Student: The target is the nitrogen fixation protein NifW from Gammaproteobacteria.

Target sequence: MTHVSHGSLAKHKPSTLEHIAQLENMTEVLAYLEIDADRSFVEAHQQQLMRRFNGYLILSKADDWFSCRRALKNAYCRIQRTNTNLQTGRQACRGCTSCERR

Starting nanobody, numbered sequentially along its chain: DVQLQASGGGSVQAGGSLRLSCVASQNNLALYKFGWYRQVPGSQRERVALIWLLVTIYAGSVEGRFTISRDNAKNSIYLQMNNLKPEDSAVYYCRALNYGEYWGQGTQVTVSS

The two are predicted to dock like this:
Amino acid sequence: MTHVSHGSLAKHKPSTLEHIAQLENMTEVLAYLEIDADRSFVEAHQQQLMRRFNGYLILSKADDWFSCRRALKNAYCRIQRTNTNLQTGRQACRGCTSCERR
Amino acid sequence: DVQLQASGGGSVQAGGSLRLSCVASQNNLALYKFGWYRQVPGSQRERVALIWLLVTIYAGSVEGRFTISRDNAKNSIYLQMNNLKPEDSAVYYCRALNYGEYWGQGTQVTVSS
């Protein structure tokens, strides 16, 4: 039920999505969602990561910190597999290890 | 790159309304973050509205008067501006915020007192 609404109240605390919307880059989003990620990889694939993250957010209707974190973990692992050319599909992406820690 | 074309500016009296449009070259606009910005000569550009997913965020000076929206079928982002004030006079720009930033041409808004 939590909708991100047009805020007219000075004291309204931002929702998770409102907070993420104001961040400048995916490195800041990963830090906010406490996901350990390879900085150089993120910088090199920022647009792909952002699009995949947004797509997962839409599909899962994520709106809280935990669901947004899950969406970004999934997106990060997905683009790592895609962009590191994993030969067997059995190789764990580097970010998946951080996703396991909670 | 997402190319953006802003239009809809013009002159209005204070209290009037205008609707700005920004047409994007890409489809699937739901996957992108968009912003409307404005600039008065001699000042820095100011973000007035942002839309991402279902989130909208407004500058305090325009909150309650401006509404940003997205129409995916028309590949367009809109800024509905109501109860305009002379202080809203500026060149308005739309921008895709997908971390590869492209500024389209602006559209002039002039509000007479």

All structures and effects on binding here are computed predictions, not measurements. What happens with K33E and N98D together?

Tutor: The pair is predicted to be strongly deleterious, and the model cannot place the mutant reliably. The binder's Lys33, in CDR1, hydrogen-bonds to the backbone of target Ala21 and Leu23, while Asn98, in CDR3, makes a backbone hydrogen bond to target Gln47 and rests on Met50. Glutamate cannot donate hydrogen bonds as lysine does, but this mutant does not separate the two mutations.

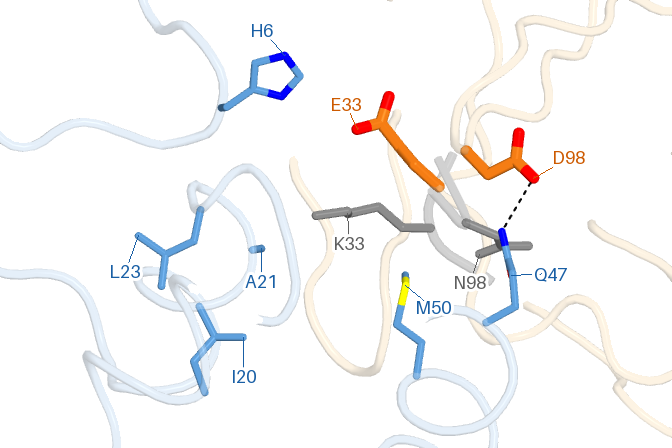
K33E and N98D near target Ala21, Leu23, Gln47 and Met50, with old side chains gray, new ones orange and target residues blue. Dashes in these pictures mark polar contacts in a single prediction; the text goes by what most predictions agree on, which may be fewer bonds.

Student: And N98D alone?

Tutor: It is predicted to be neutral. Asp98 loses the bond to target Gln47 but stays against Met50, and binder Leu50 picks up target Ala21. That points to K33E as the main problem in the pair. The starting sequence remains the working design.

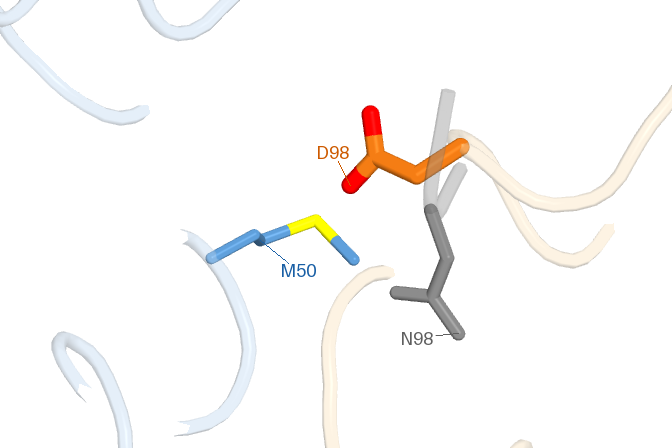
N98D beside target Met50.

Student: What about W52I with Y99K?

Tutor: This mutant is far less likely to bind, by the model, and has no dependable pose. Trp52, in CDR2, lies against target Leu17, Ile20, Ala21, Phe53 and Leu57 and hydrogen-bonds to Asn54. Isoleucine has neither its broad ring nor its donor. The binder also gives up Tyr99, which covers target Glu24, Asn25, Met26, Gln46 and Met50, so the blame cannot be assigned.

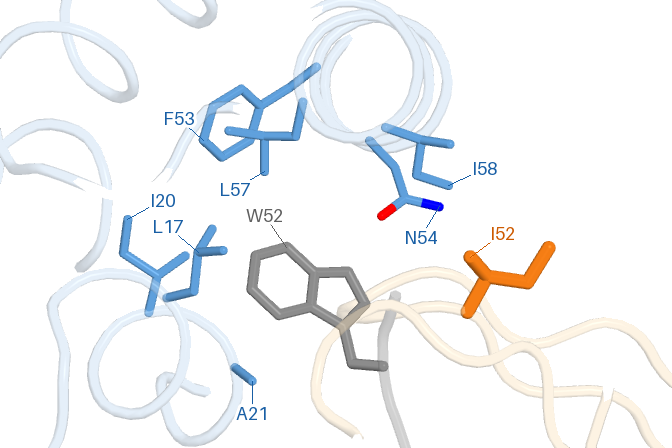
W52I among target Leu17, Ile20, Ala21, Phe53, Asn54 and Leu57.

Student: How do L53F and I57T fare?

Tutor: They are expected to hurt badly, leaving the complex unresolved. In CDR2, Leu53 sits against target Asn54, Leu57 and Ile58, and Ile57 against target Gln22. Phenylalanine may be too bulky for the first site, or threonine too small and polar for the second.

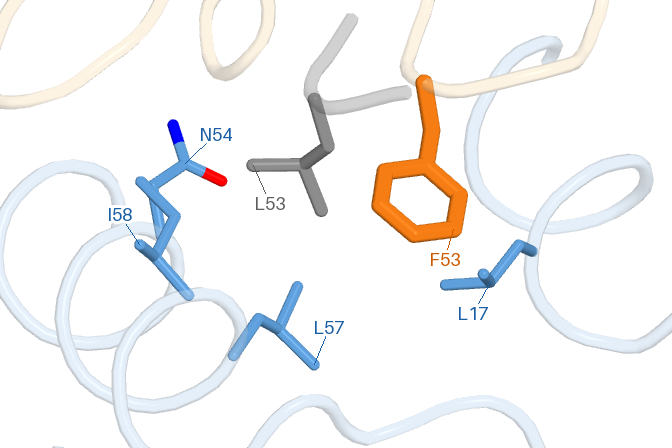
L53F near target Leu17, Asn54, Leu57 and Ile58.

Student: What does L97K do in CDR3?

Tutor: The model expects no real change. Leu97 has no consistent contact, and Lys97 only grazes target Glu24. The pose shifts, letting binder Arg95 form a salt bridge with Glu24 and Leu50 meet target Ala21. However, Trp52 loses its bond to target Asn54, Tyr32 leaves target Arg51, and Asn98 leaves target Met50. Gains and losses seem to cancel, and the mutation is not kept.

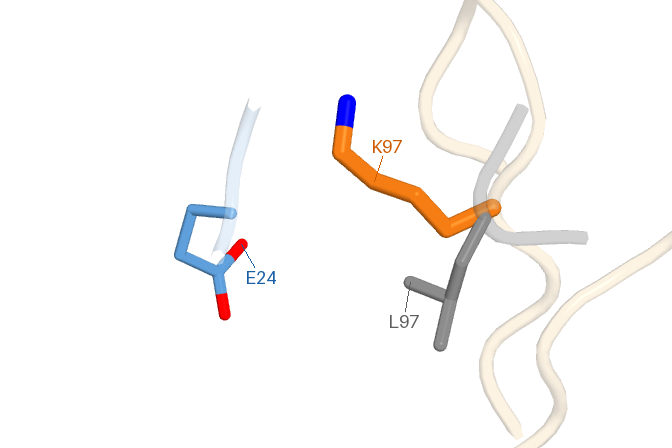
L97K beside target Glu24.

Student: Suppose L97K comes with Y99G.

Tutor: That combination is predicted to be beneficial, and it becomes the working design. Lys97 now lies against target Glu24 and hydrogen-bonds to its backbone. Binder Arg95 forms its salt bridge with Glu24, and framework Arg47 bonds to target Gln22. Gly99 only brushes target Gln46, Gln47 and Met50, and the contacts of binder Tyr32 with Arg51 and Asn98 with Met50 fade.

Since L97K alone is neutral, removing the tyrosine matters, perhaps because it lets the basic side chains settle around Glu24. Whether Y99G would help without Lys97 is untested.

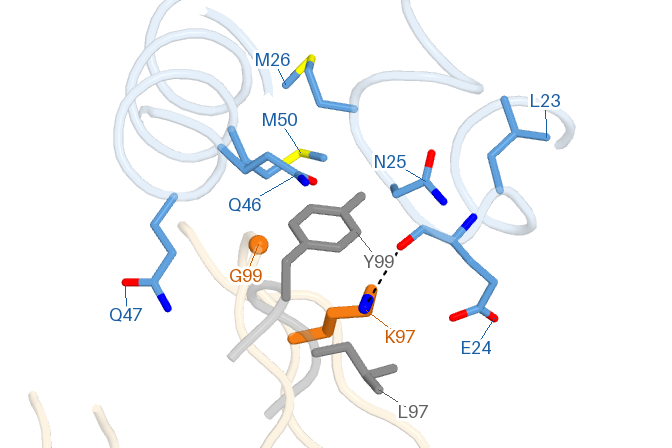
L97K and Y99G near target Glu24, Asn25, Met26, Gln46, Gln47 and Met50.

Student: From there, what about K33T and W52L?

Tutor: Binding becomes much less likely, by the model, and no convincing pose emerges. Threonine is probably too short to reach the backbone of target Ala21 and Leu23 as Lys33 does. Leucine stays hydrophobic, but offers less surface than Trp52 and cannot bond to target Asn54. Either loss could be responsible.

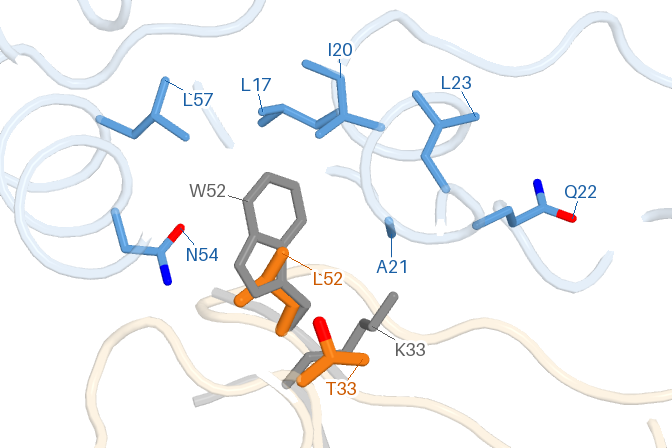
K33T and W52L laid onto the earlier design's pose, near target Leu17, Ile20, Ala21, Leu23 and Asn54.

Student: And Y102M in CDR3?

Tutor: It is expected to hurt. Tyr102 hydrogen-bonds to target Gln47, whereas Met102 makes no lasting contact. The tyrosine's hydroxyl likely suits that polar amide in a way methionine cannot, so Tyr102 stays.

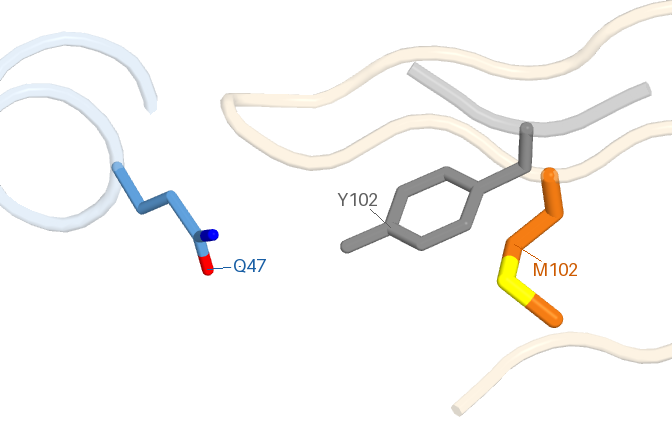
Y102M beside target Gln47.

Student: What comes of V55A with G100D?

Tutor: The prediction is strongly deleterious, with no trustworthy placement. Val55, in CDR2, nestles against target Leu17 and Glu18, and alanine would cover less of that helix. Gly100, in CDR3, skims target Gln47, where aspartate would add charge and restrict the loop. Their separate effects are unknown.

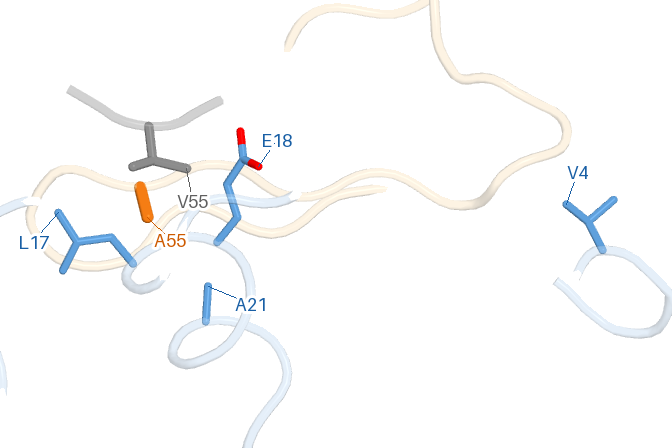
V55A near target Val4, Leu17, Glu18 and Ala21.

Student: How about L50D and T56G, both in CDR2?

Tutor: They are expected to hurt a great deal, and the pose becomes uncertain. Binder Leu50 touches target Ala21 only lightly and Thr56 has no regular partner, so lost contacts explain little. A charge beside a nonpolar surface, or a loop loosened by glycine, might be the cause.

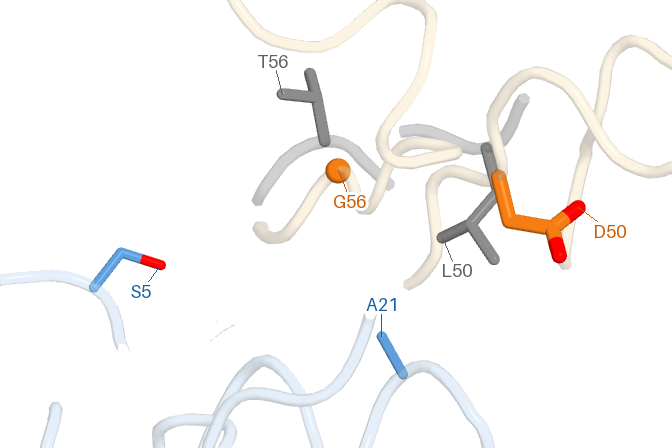
L50D and T56G near target Ser5 and Ala21.

Student: And I57N with Y58L?

Tutor: This mutant is also far less likely to bind, by the model, which finds no reliable arrangement. Binder Ile57 rests on target Glu18 and Gln22, probably using the carbon portions of their side chains, which asparagine would suit less well. Tyr58 has no steady contact with the target, though it could support the binder's own structure.

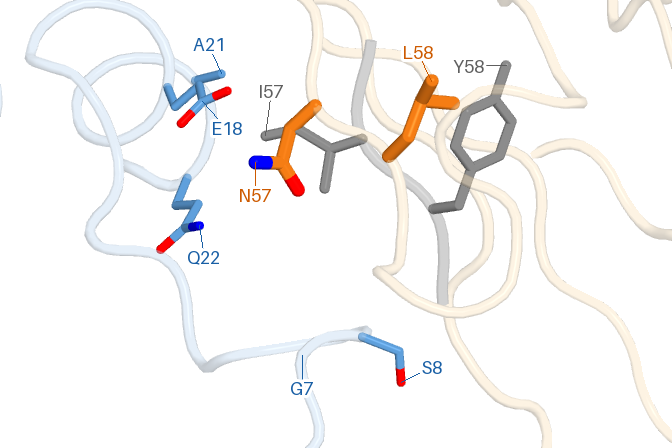
I57N and Y58L near target Glu18, Ala21 and Gln22.

Student: What if L50D is paired with L53G?

Tutor: A large deleterious effect is predicted, again without a credible pose. Glycine removes the side chain that meets target Leu57 and Ile58, and aspartate again brings charge near target Ala21. Both mutants carrying L50D fare poorly, which makes it suspect, though it never appears alone.

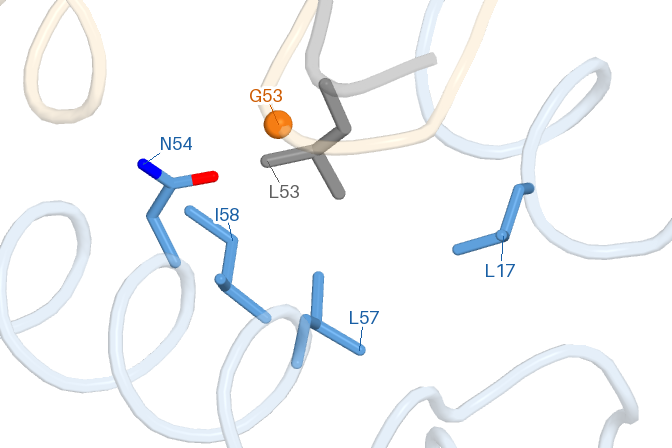
L53G near target Leu17, Asn54, Leu57 and Ile58.

Student: What does K33I do on its own?

Tutor: It makes binding less likely, by the model. Ile33 keeps contact with target Ala21 and reaches Met50, as binder Trp52 now does too, but the hydrogen bonds to the backbone of Ala21 and Leu23 disappear. Extra nonpolar contact apparently cannot replace them. This fits the glutamate and threonine mutants, neither of which offers a long, positively charged donor.

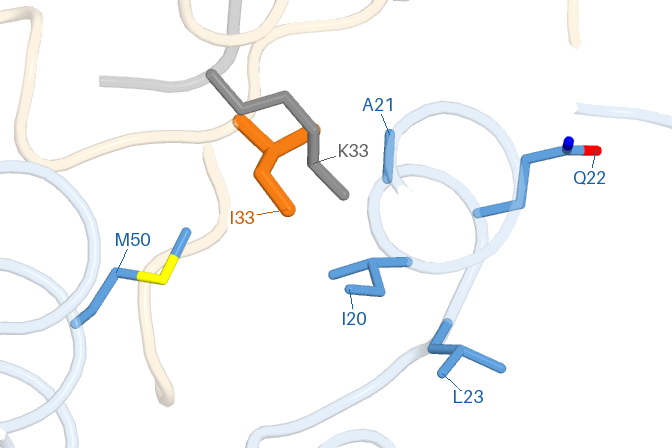
K33I near target Ile20, Ala21, Leu23 and Met50.

Student: And I57L?

Tutor: This one is expected to help, and it joins L97K and Y99G in the working design. The binder's Leu57 keeps the contacts with target Glu18 and Gln22 and adds Leu9, in a target loop. Binder Arg47 also trades its hydrogen bond to Gln22 for a salt bridge with Glu24. Leucine branches farther from the backbone than isoleucine, which may give it the reach while preserving the hydrophobic character that threonine and asparagine lack.

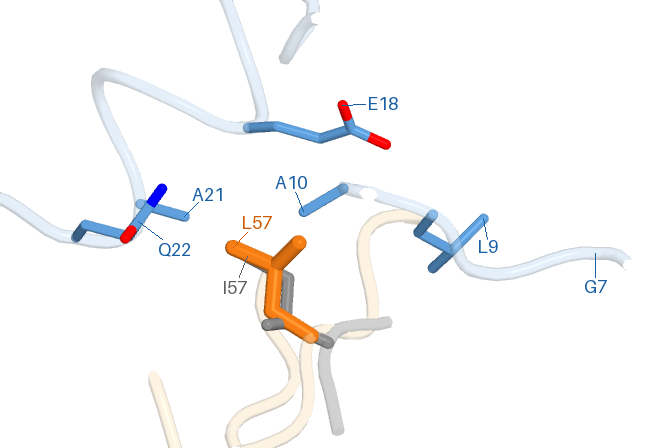
I57L near target Leu9, Glu18, Ala21 and Gln22.

Student: What happens with R95A?

Tutor: It is predicted to be deleterious. Alanine gives up the salt bridge between Arg95 and target Glu24, and the pose moves. Binder Lys97 forms its own salt bridge to Glu24 and Leu53 gains target Asn54, but these evidently do not make up for the arginine, which is retained.

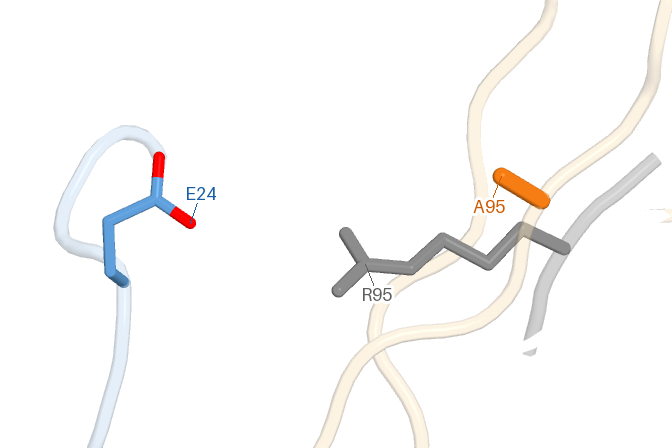
R95A beside target Glu24.

Student: And V55L together with R95Y?

Tutor: The model expects them to hurt severely and cannot settle on a pose. Tyrosine cannot reproduce the charge pairing of Arg95 with target Glu24, and leucine adds bulk where Val55 meets target Leu17 and Glu18. This mutant alone cannot tell us which matters more.

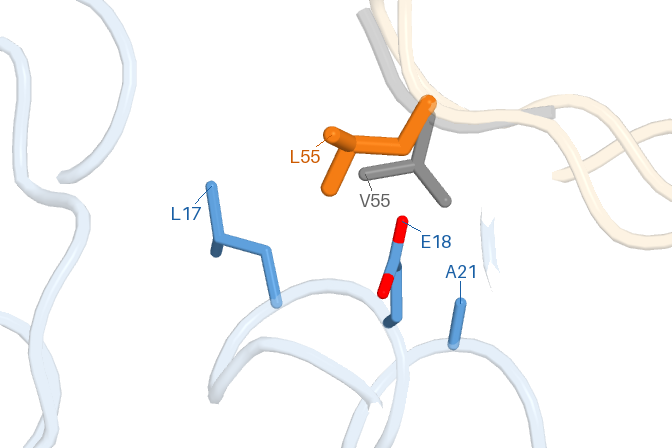
V55L laid onto the earlier design's pose, near target Leu17, Glu18 and Ala21.

Student: How does N98D behave in the current working design?

Tutor: It is again predicted to be neutral. Here Asn98 makes only glancing contact with target Gln46, Gln47, Met50 and Arg51. With a shift in pose, Asp98 hydrogen-bonds to Gln47 and forms a salt bridge with Arg51, and binder Tyr32 bonds to Arg51 too. The contacts do not explain why this brings no gain, though exposed polar pairs often give little advantage over bonding to water. Asn98 stays.

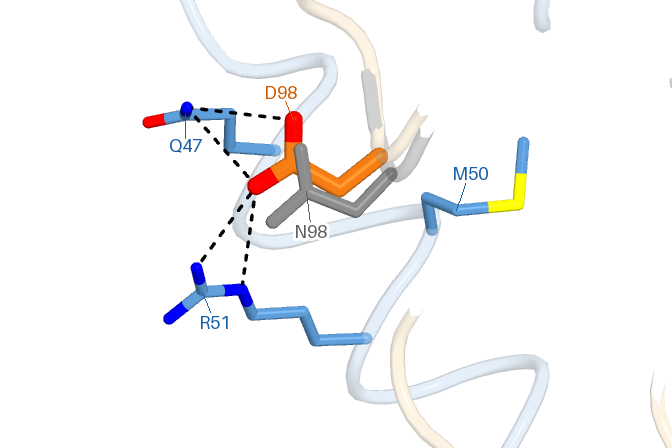
N98D near target Gln47, Met50 and Arg51.

Student: What about V55L by itself?

Tutor: The mutant is far less likely to bind, by the model, and has no well-defined pose. So V55L is enough to account for the result of its pairing with R95Y. The space against target Leu17 and Glu18 may be too tight for leucine, or the loop may rely on valine's branching near the backbone. The poor result with alanine fits a specific need for valine, although that mutant also carries G100D.

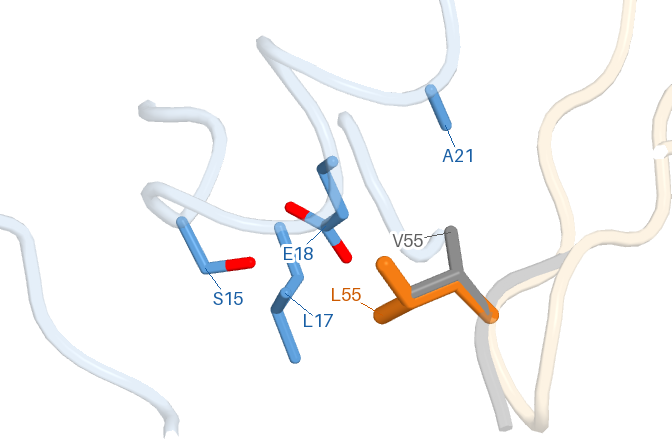
V55L laid onto the earlier design's pose, near target Ser15, Leu17, Glu18 and Ala21.

Student: And L53M with G99I?

Tutor: They are expected to hurt. Met53 keeps target Leu57 and Ile58 and adds Asn54, Ile99 leans on target Gln46 and Gln47, and Val55 gains target Ala21. But binder Leu31 loses its backbone hydrogen bond to Asn54, Lys33 sits less closely against Ala21, and Arg47 loses its salt bridge to Glu24. Restoring bulk at binder position 99 may disturb the fit, which would agree with the tyrosine result, but methionine could contribute too. Neither is kept.

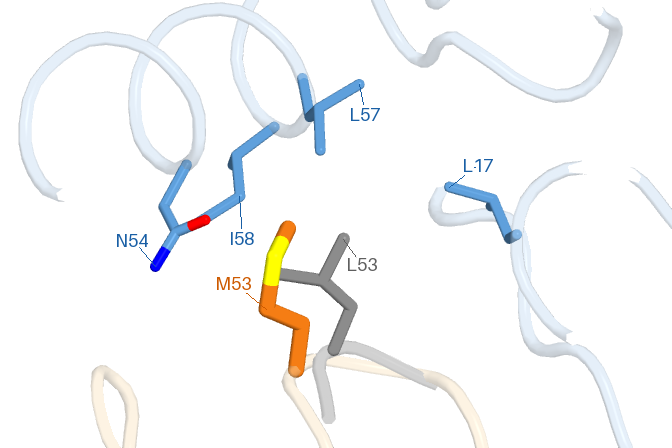
L53M near target Leu17, Asn54, Leu57 and Ile58.

Student: Which design comes out best overall?

Tutor: The one carrying I57L, L97K and Y99G. It is far more likely to bind than the start, by the model, though confidence in its predicted interface is only moderate.

Final sequence: DVQLQASGGGSVQAGGSLRLSCVASQNNLALYKFGWYRQVPGSQRERVALIWLLVTLYAGSVEGRFTISRDNAKNSIYLQMNNLKPEDSAVYYCRAKNGGEYWGQGTQVTVSS

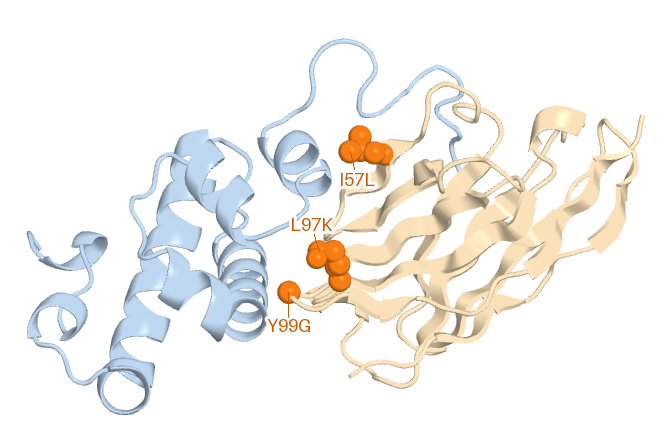
The final complex, with the target pale blue, the binder pale orange and side chains that differ from the start as orange spheres.

Student: So what does this target want from a binder?

Tutor: The predictions favor a closely fitted hydrophobic CDR2 against the target's helices. Trp52 covers the patch around target Leu17, Ile20, Ala21, Phe53 and Leu57 while bonding to Asn54, although it is only ever mutated alongside another residue. Around it, the favored binder residues are Leu50 by target Ala21, Leu53 by target Ile58, a compact Val55 on target Leu17, and Leu57 reaching target Leu9.

They also favor positive charge and hydrogen-bond donors facing the target's stretch from Ala21 to Glu24. Binder Lys33 and Lys97 meet its backbone, while Arg47 and Arg95 pair with Glu24. Elsewhere, Tyr102 bonds to target Gln47 and the backbone of Leu31 to target Asn54. Glycine at binder position 99 is favored alongside Lys97, and position 98 accepts asparagine or aspartate.

The predictions argue against replacing Lys33, Arg95 or Tyr102 with nonpolar side chains, or putting leucine at position 55. Less certainly, they disfavor acidic residues at binder positions 33 and 50, small polar ones at 57, and bulk at 99. Added contacts alone are a poor guide when they cost these hydrogen bonds and salt bridges.